Mutating a minibinder against an Rha family transcriptional regulator

The target is an Rha family transcriptional regulator from Chengkuizengella sp. 2205SS18-9.

Target sequence, possibly a single domain: MNQLVYIENNRVVTDSLTVAEVFNKAHDKVLRDIKNQMGKLEEAEEQEFNIANFGVIDYKDSRGRSQEKILLTEEAFTLIAFS

Starting binder sequence: PSSRLTELFNEFERTANEVIDKVAEQGEHKAVSFVVAARSMARTLAKNPNAEHAQKLRDFIVILADYFNFPDLAGEFERLAELATEIKEEIERQ

This is the structural model for those sequences.
């Protein structure tokens, strides 16, 4: 199952965990803010941007639990930073 | 954009590129990514000037300077923040 456009690892410049750390915010707050922006893009019929610039993935935290983070391209971060 | 505004964006980019190079030489790759992001924000702002966005660029630079705390680059981060403020003020004059 392949999408026509998707985020490439070599375009990723940061992620939601790093953003949370640098901005001194709770990670779940950062996730909500990013997802809210992605929702606005979907409502504006710009879902190709979401697919190409945000990577929603799972990772294992220090306790081995599956958690979510969002990979960001430069374009995605710029959009979030101006929101 | 005005001649003055163009000059400000050019100086921002030049200063940002100097910071990128120096941070990369120190091996601080996480910081490189964020200074590159600040440069991208300035480039976007140059295409579509907006005073509120210029303020957000300044705020972001201040956050980066505080978080990464590069003593040898404090002057450069201060210059970037000053340029973002000058860009905001120049946009407001138009």

All structures and binding outcomes here are computational predictions, and none has been measured.

Q: Binder Val35, on helix 2, has no steady contact with the target. Would Val35Met make predicted binding worse or better than in the starting design, our first reference?

A: Better, and this mutant becomes the reference. Met35 makes no steady contact either, but binder Met41 now reaches target Phe77, so the benefit may be indirect.

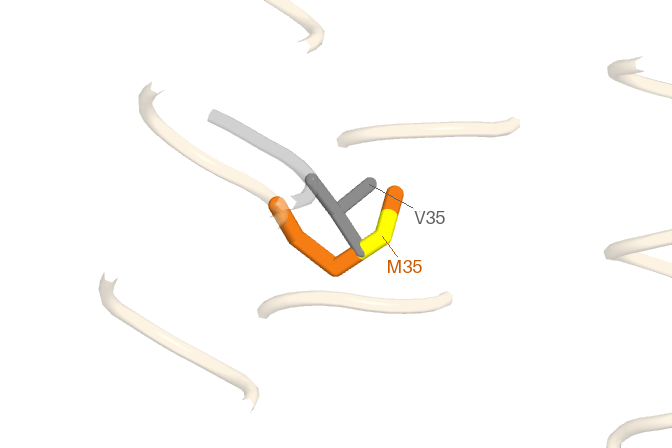
Val35Met, with the old side chain gray and the new one orange; target residues, blue in close-ups, are too distant to appear here. These views use one predicted model apiece and draw its polar contacts as dashes; a bond that most other predictions lack is treated as absent in the text.

Q: Binder Lys30 rests on target Thr18 and forms a salt bridge with Glu21. Binder Lys56 lies against target Phe82 and hydrogen-bonds to the backbone of Phe82 and Ser83. Would Lys30Gly + Lys56His be an upgrade?

A: No, a large predicted downgrade. Gly30 loses its contacts, His56 holds Phe82 but not Ser83, and binder Met41 leaves target Phe77 and Thr78. Lost polar contacts and glycine's poor helix-forming tendency could both contribute.

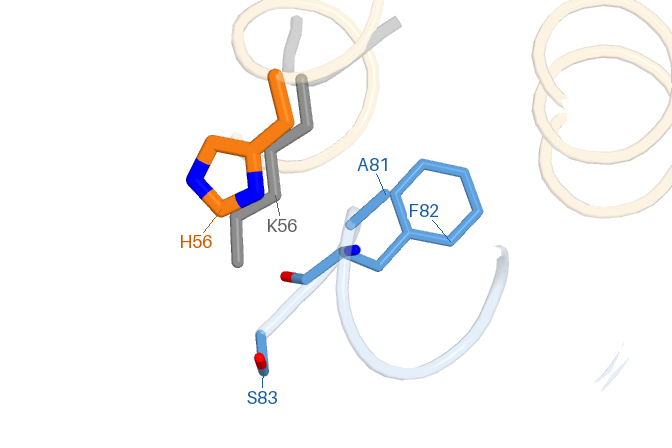
Lys56His beside target Ala81, Phe82 and Ser83.

Q: Binder Phe60, on helix 3, nestles against target Phe23 and Phe77. Would Phe60Tyr disrupt binding?

A: Yes, predicted binding weakens. Tyr60 keeps the same partners, and hydrogen bonds even appear elsewhere, so the contacts do not explain the loss. A hydroxyl may be unwelcome among these nonpolar rings.

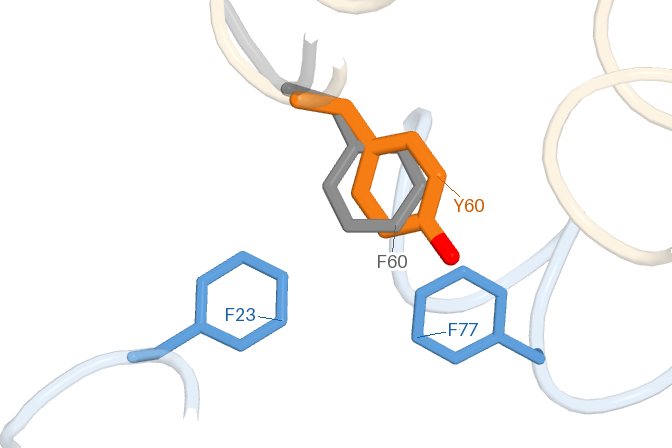
Phe60Tyr with target Phe23 and Phe77.

Q: Binder Lys56 bonds to the backbone of target Phe82 and Ser83, while binder Phe60 meets target Phe23 and Phe77. Would Lys56Leu + Phe60Tyr make the binder worse or better?

A: Far worse, by prediction. Tyr60 retains its neighbors, and Leu56 touches Phe82, but its side chain cannot hydrogen-bond. Since Phe60Tyr alone costs less, losing the lysine probably adds to the damage.

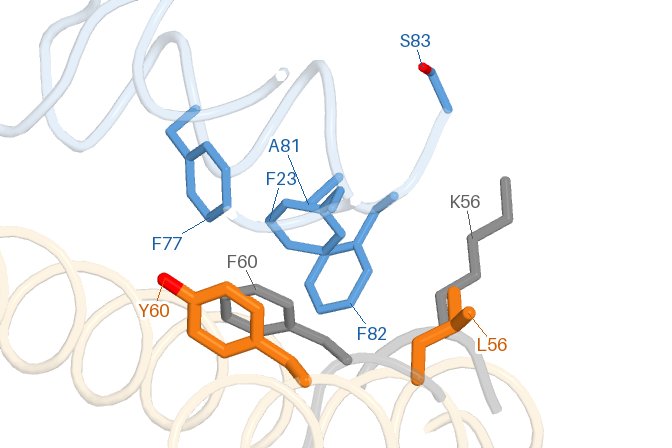
Lys56Leu + Phe60Tyr with target Phe23, Phe77, Ala81, Phe82 and Ser83.

Q: Binder Tyr67, on helix 3, lies across target Glu21 and Val22 and hydrogen-bonds to Glu21. Suppose Tyr67Trp is swapped in. Is that an upgrade?

A: No, a computed downgrade. Trp67 covers the same residues without the hydrogen bond, suggesting that tyrosine's hydroxyl is useful here.

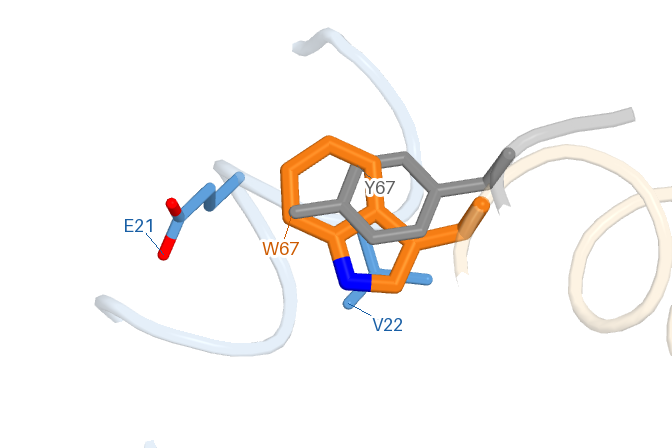
Tyr67Trp with target Glu21 and Val22.

Q: On helix 2, binder His29 has no steady partner, while Lys30 contacts target Thr18 and Glu21. Would His29Asp + Lys30Val disrupt binding?

A: No, it enhances predicted binding and becomes the reference. Asp29 has no steady contact, and Val30 only grazes Thr18. The salt bridge appears dispensable, but the contacts do not explain the gain, and neither mutation can be credited alone.

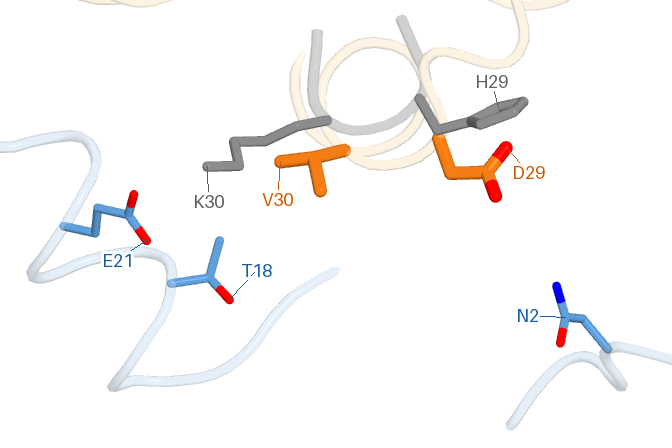
His29Asp + Lys30Val with target Asn2, Thr18 and Glu21.

Q: From helix 3, binder Lys56 reaches the backbone of target Phe82 and Ser83. Hypothetically, would Lys56Ser make binding worse or better?

A: Far worse in the model. Ser56 still touches Phe82, but the hydrogen bonds are gone. Serine is probably too short to span the gap that lysine bridges.

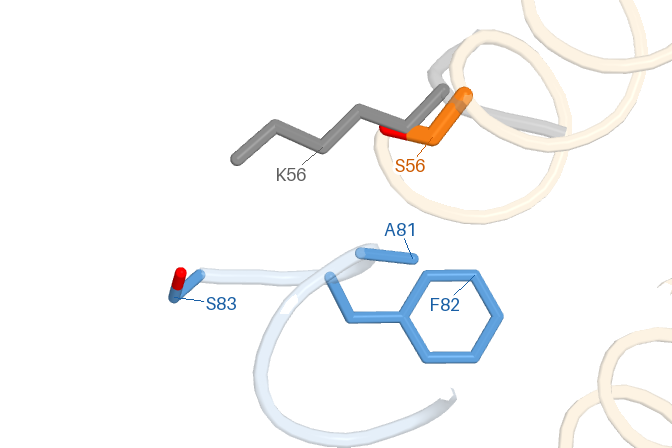
Lys56Ser beside target Ala81, Phe82 and Ser83.

Q: Binder Phe34, on helix 2, sits against target Thr14, Thr18, Val19 and Val22. Would swapping in Phe34Leu be an upgrade?

A: Yes, a predicted upgrade, and the new reference. Leu34 keeps only Thr14, but binder Val36 now meets target Arg11 and Val13. Binder Ser33 trades its hydrogen bond to Val13 for packing, and Lys56 releases the target's Phe82 backbone while holding Ser83. The smaller side chain may let helix 2 settle more snugly.

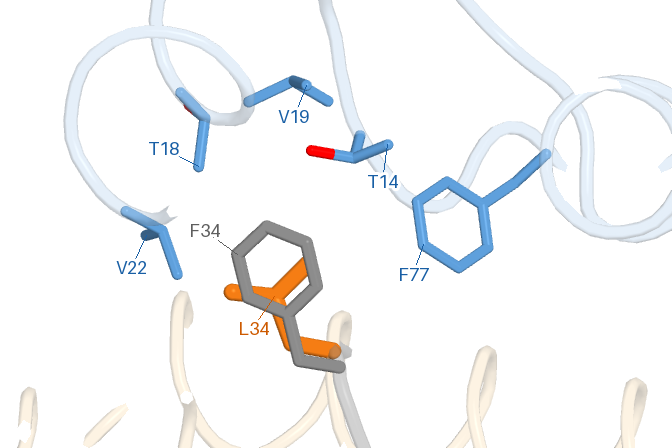
Phe34Leu with target Thr14, Thr18, Val19, Val22 and Phe77.

Q: Binder Val32, on helix 2, just brushes target Arg11, as binder Leu64, on helix 3, does target Val22. Would Val32Leu + Leu64Lys disrupt binding?

A: Yes, predicted binding suffers badly, and the binder cannot be placed reliably on the target. A charge at position 64 may upset nonpolar packing, though Leu32 could share the blame.

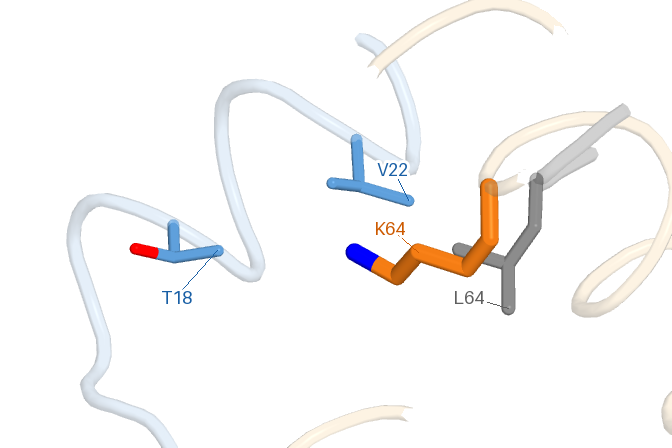
Leu64Lys with target Thr18 and Val22.

Q: Binder Ala37, on helix 2, is tucked against target Val13 and Phe77. Would Ala37Arg make the binder worse or better?

A: Far worse, as computed, with no trustworthy bound arrangement. A long, charged side chain probably cannot fit the nonpolar space occupied by alanine's methyl group.

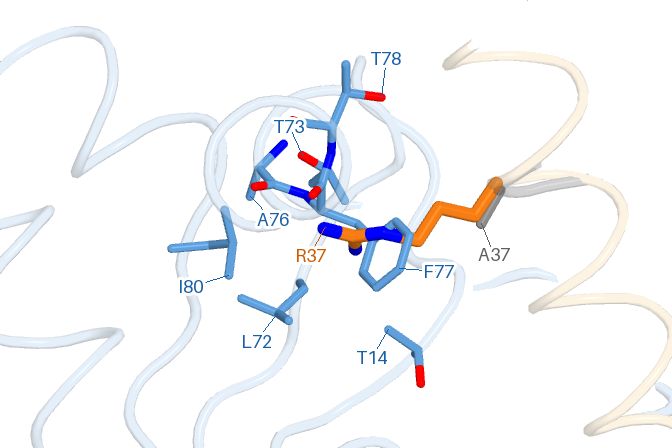
Ala37Arg laid onto the reference's pose, with target Thr14, Leu72, Thr73, Ala76, Phe77, Thr78 and Ile80.

Q: Binder Leu34 touches target Thr14, and binder Phe60 touches target Phe23 and Phe77. Suppose Leu34Pro + Phe60Val goes in. Is that an upgrade?

A: No, a steep predicted downgrade. Pro34 has no steady contact, Val60 reaches only Phe23, and binder Val36 and Ala37 lose target Val13. Proline may distort the helix while valine leaves a cavity, but their effects cannot be separated.

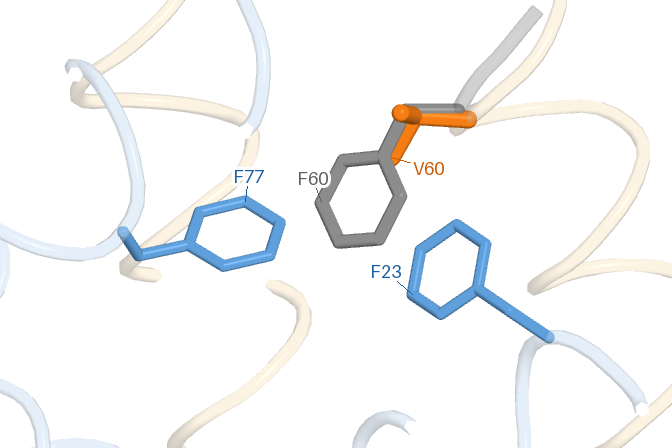
Phe60Val with target Phe23 and Phe77.

Q: Binder Tyr67 covers target Glu21 and Val22, with a hydrogen bond to the glutamate. Would Tyr67Leu disrupt binding?

A: Yes, binding is expected to weaken. Leu67 merely skims Val22, and binder Leu34 loses target Thr14. As with tryptophan, the missing bond to Glu21 is a likely cause.

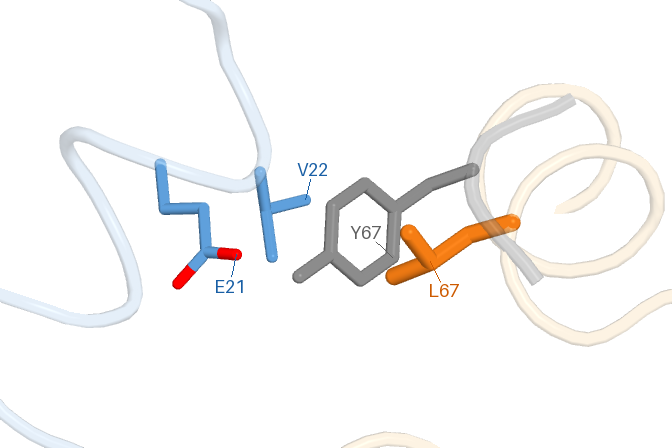
Tyr67Leu with target Glu21 and Val22.

Q: In the current reference, binder Asp29 hydrogen-bonds to the backbone of target Asn2. Would Asp29Glu make binding worse or better?

A: Neither, by prediction, so Asp29 stays. Glu29 loses the bond and only brushes target Met1, suggesting that this contact contributes little.

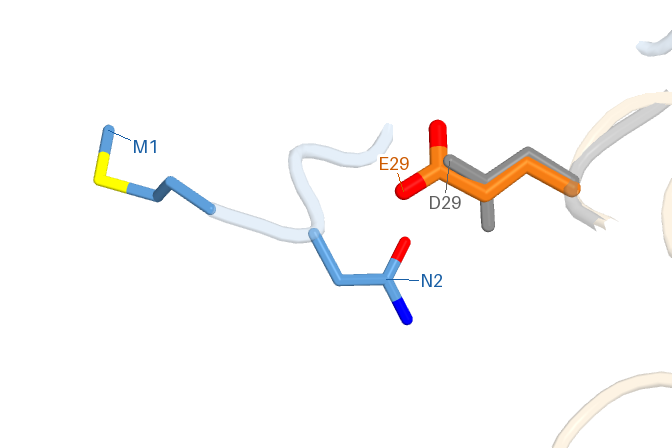
Asp29Glu with target Met1 and Asn2.

Q: Binder His53, on helix 3, leans on target Phe82 and bonds to its backbone. Would His53Asp be an upgrade?

A: No, more of a wash in the model, and His53 stays. Asp53 still touches Phe82, while binder Lys56 regains its bond to that backbone, perhaps making up for the one lost.

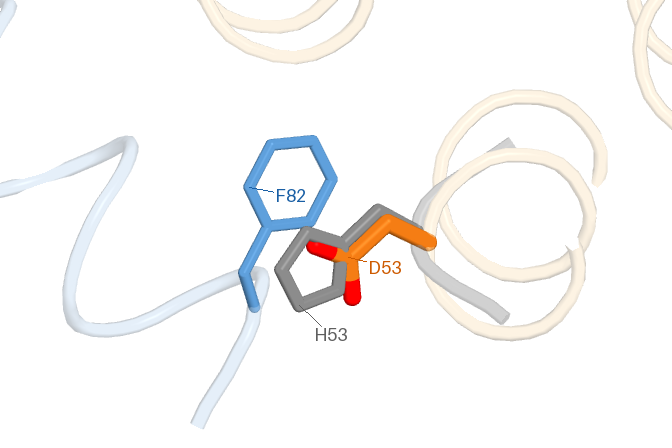
His53Asp beside target Phe82.

Q: Would Asp29Asn, which removes the charge from the binder residue bonded to target Asn2, disrupt binding?

A: No, predicted binding looks undisturbed, and the reference stands. Asn29 makes only glancing contact with target Met1, so neither the charge nor the bond seems essential.

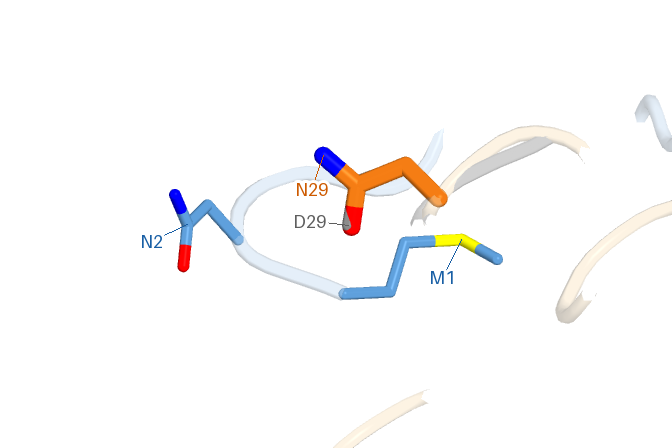
Asp29Asn with target Met1 and Asn2.

Q: Binder Met41, on helix 2, lies among target Phe77, Thr78, Ala81 and Phe82. Hypothetically, would Met41Trp make binding worse or better?

A: Predicted binding is far worse. Trp41 keeps those neighbors, but binder Val36 loses target Arg11, Val13 and Glu74. Although binder Ser33 and Leu34 gain contacts, the rigid, bulky ring may shift helix 2 into a poorer fit.

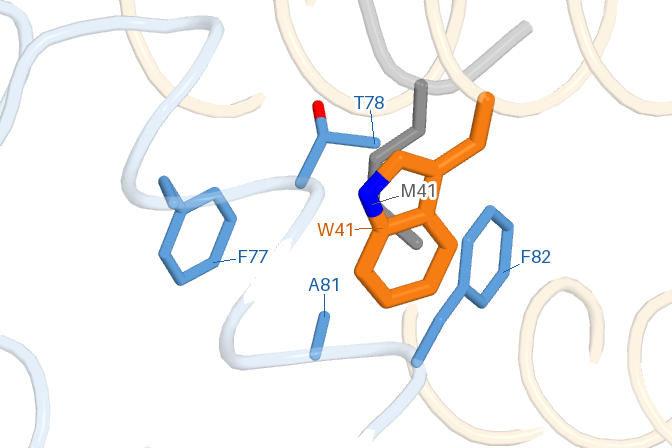
Met41Trp with target Phe77, Thr78, Ala81 and Phe82.

Q: Binder Phe60 meets target Phe23 and Phe77, and binder Tyr67 meets target Glu21 and Val22. Would Phe60Trp + Tyr67Leu be an upgrade?

A: No, a large computed downgrade. Trp60 adds Val22 to its partners, Leu67 hardly reaches Glu21, and binder Leu34 and Val36 lose packing. Tyr67Leu alone does less harm, so the larger ring at 60 probably adds a cost.

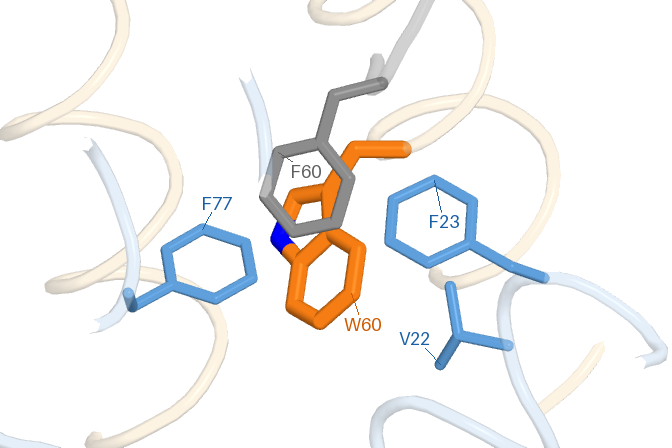
Phe60Trp with target Val22, Phe23 and Phe77.

The best design overall carries His29Asp + Lys30Val + Phe34Leu + Val35Met. It is predicted to bind far better than the starting design, with a confidently modelled interface.

Its sequence is: PSSRLTELFNEFERTANEVIDKVAEQGEDVAVSLMVAARSMARTLAKNPNAEHAQKLRDFIVILADYFNFPDLAGEFERLAELATEIKEEIERQ

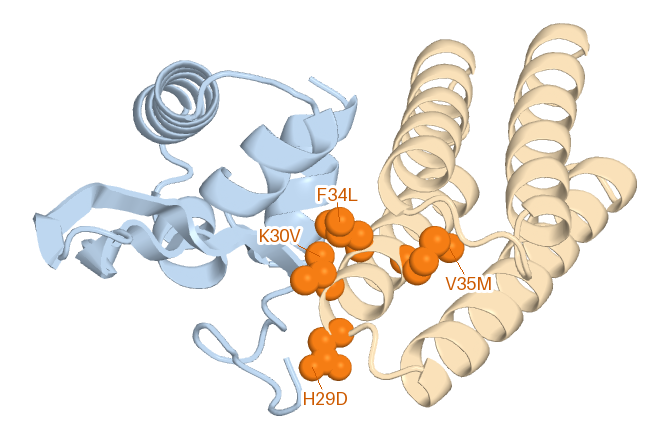
The final complex, with the target pale blue, the binder pale orange and the side chains that differ from the start as orange spheres.

The predictions favor a binder that fits nonpolar side chains closely against target Phe23, Phe77 and Phe82. On binder helix 2, that means small Ala37 and flexible Met41, along with leucine rather than phenylalanine at 34 and Val36 lying against target Val13. On helix 3, they favor an unadorned phenyl ring at 60, flanked by hydrogen-bond donors: Lys56 for the backbone of target Ser83, and Tyr67 for target Glu21. Binder positions 29 and 53 tolerate the polar replacements tried, while Val30 and Met35 belong to the favored design despite little direct contact.

The predictions argue against extra bulk at binder positions 37, 41 and 60, a hydroxyl at 60, a shorter side chain at 56, and losing the tyrosine at 67. Glycine at 30, proline at 34 and lysine at 64 are also suspect, though each appears only alongside another mutation.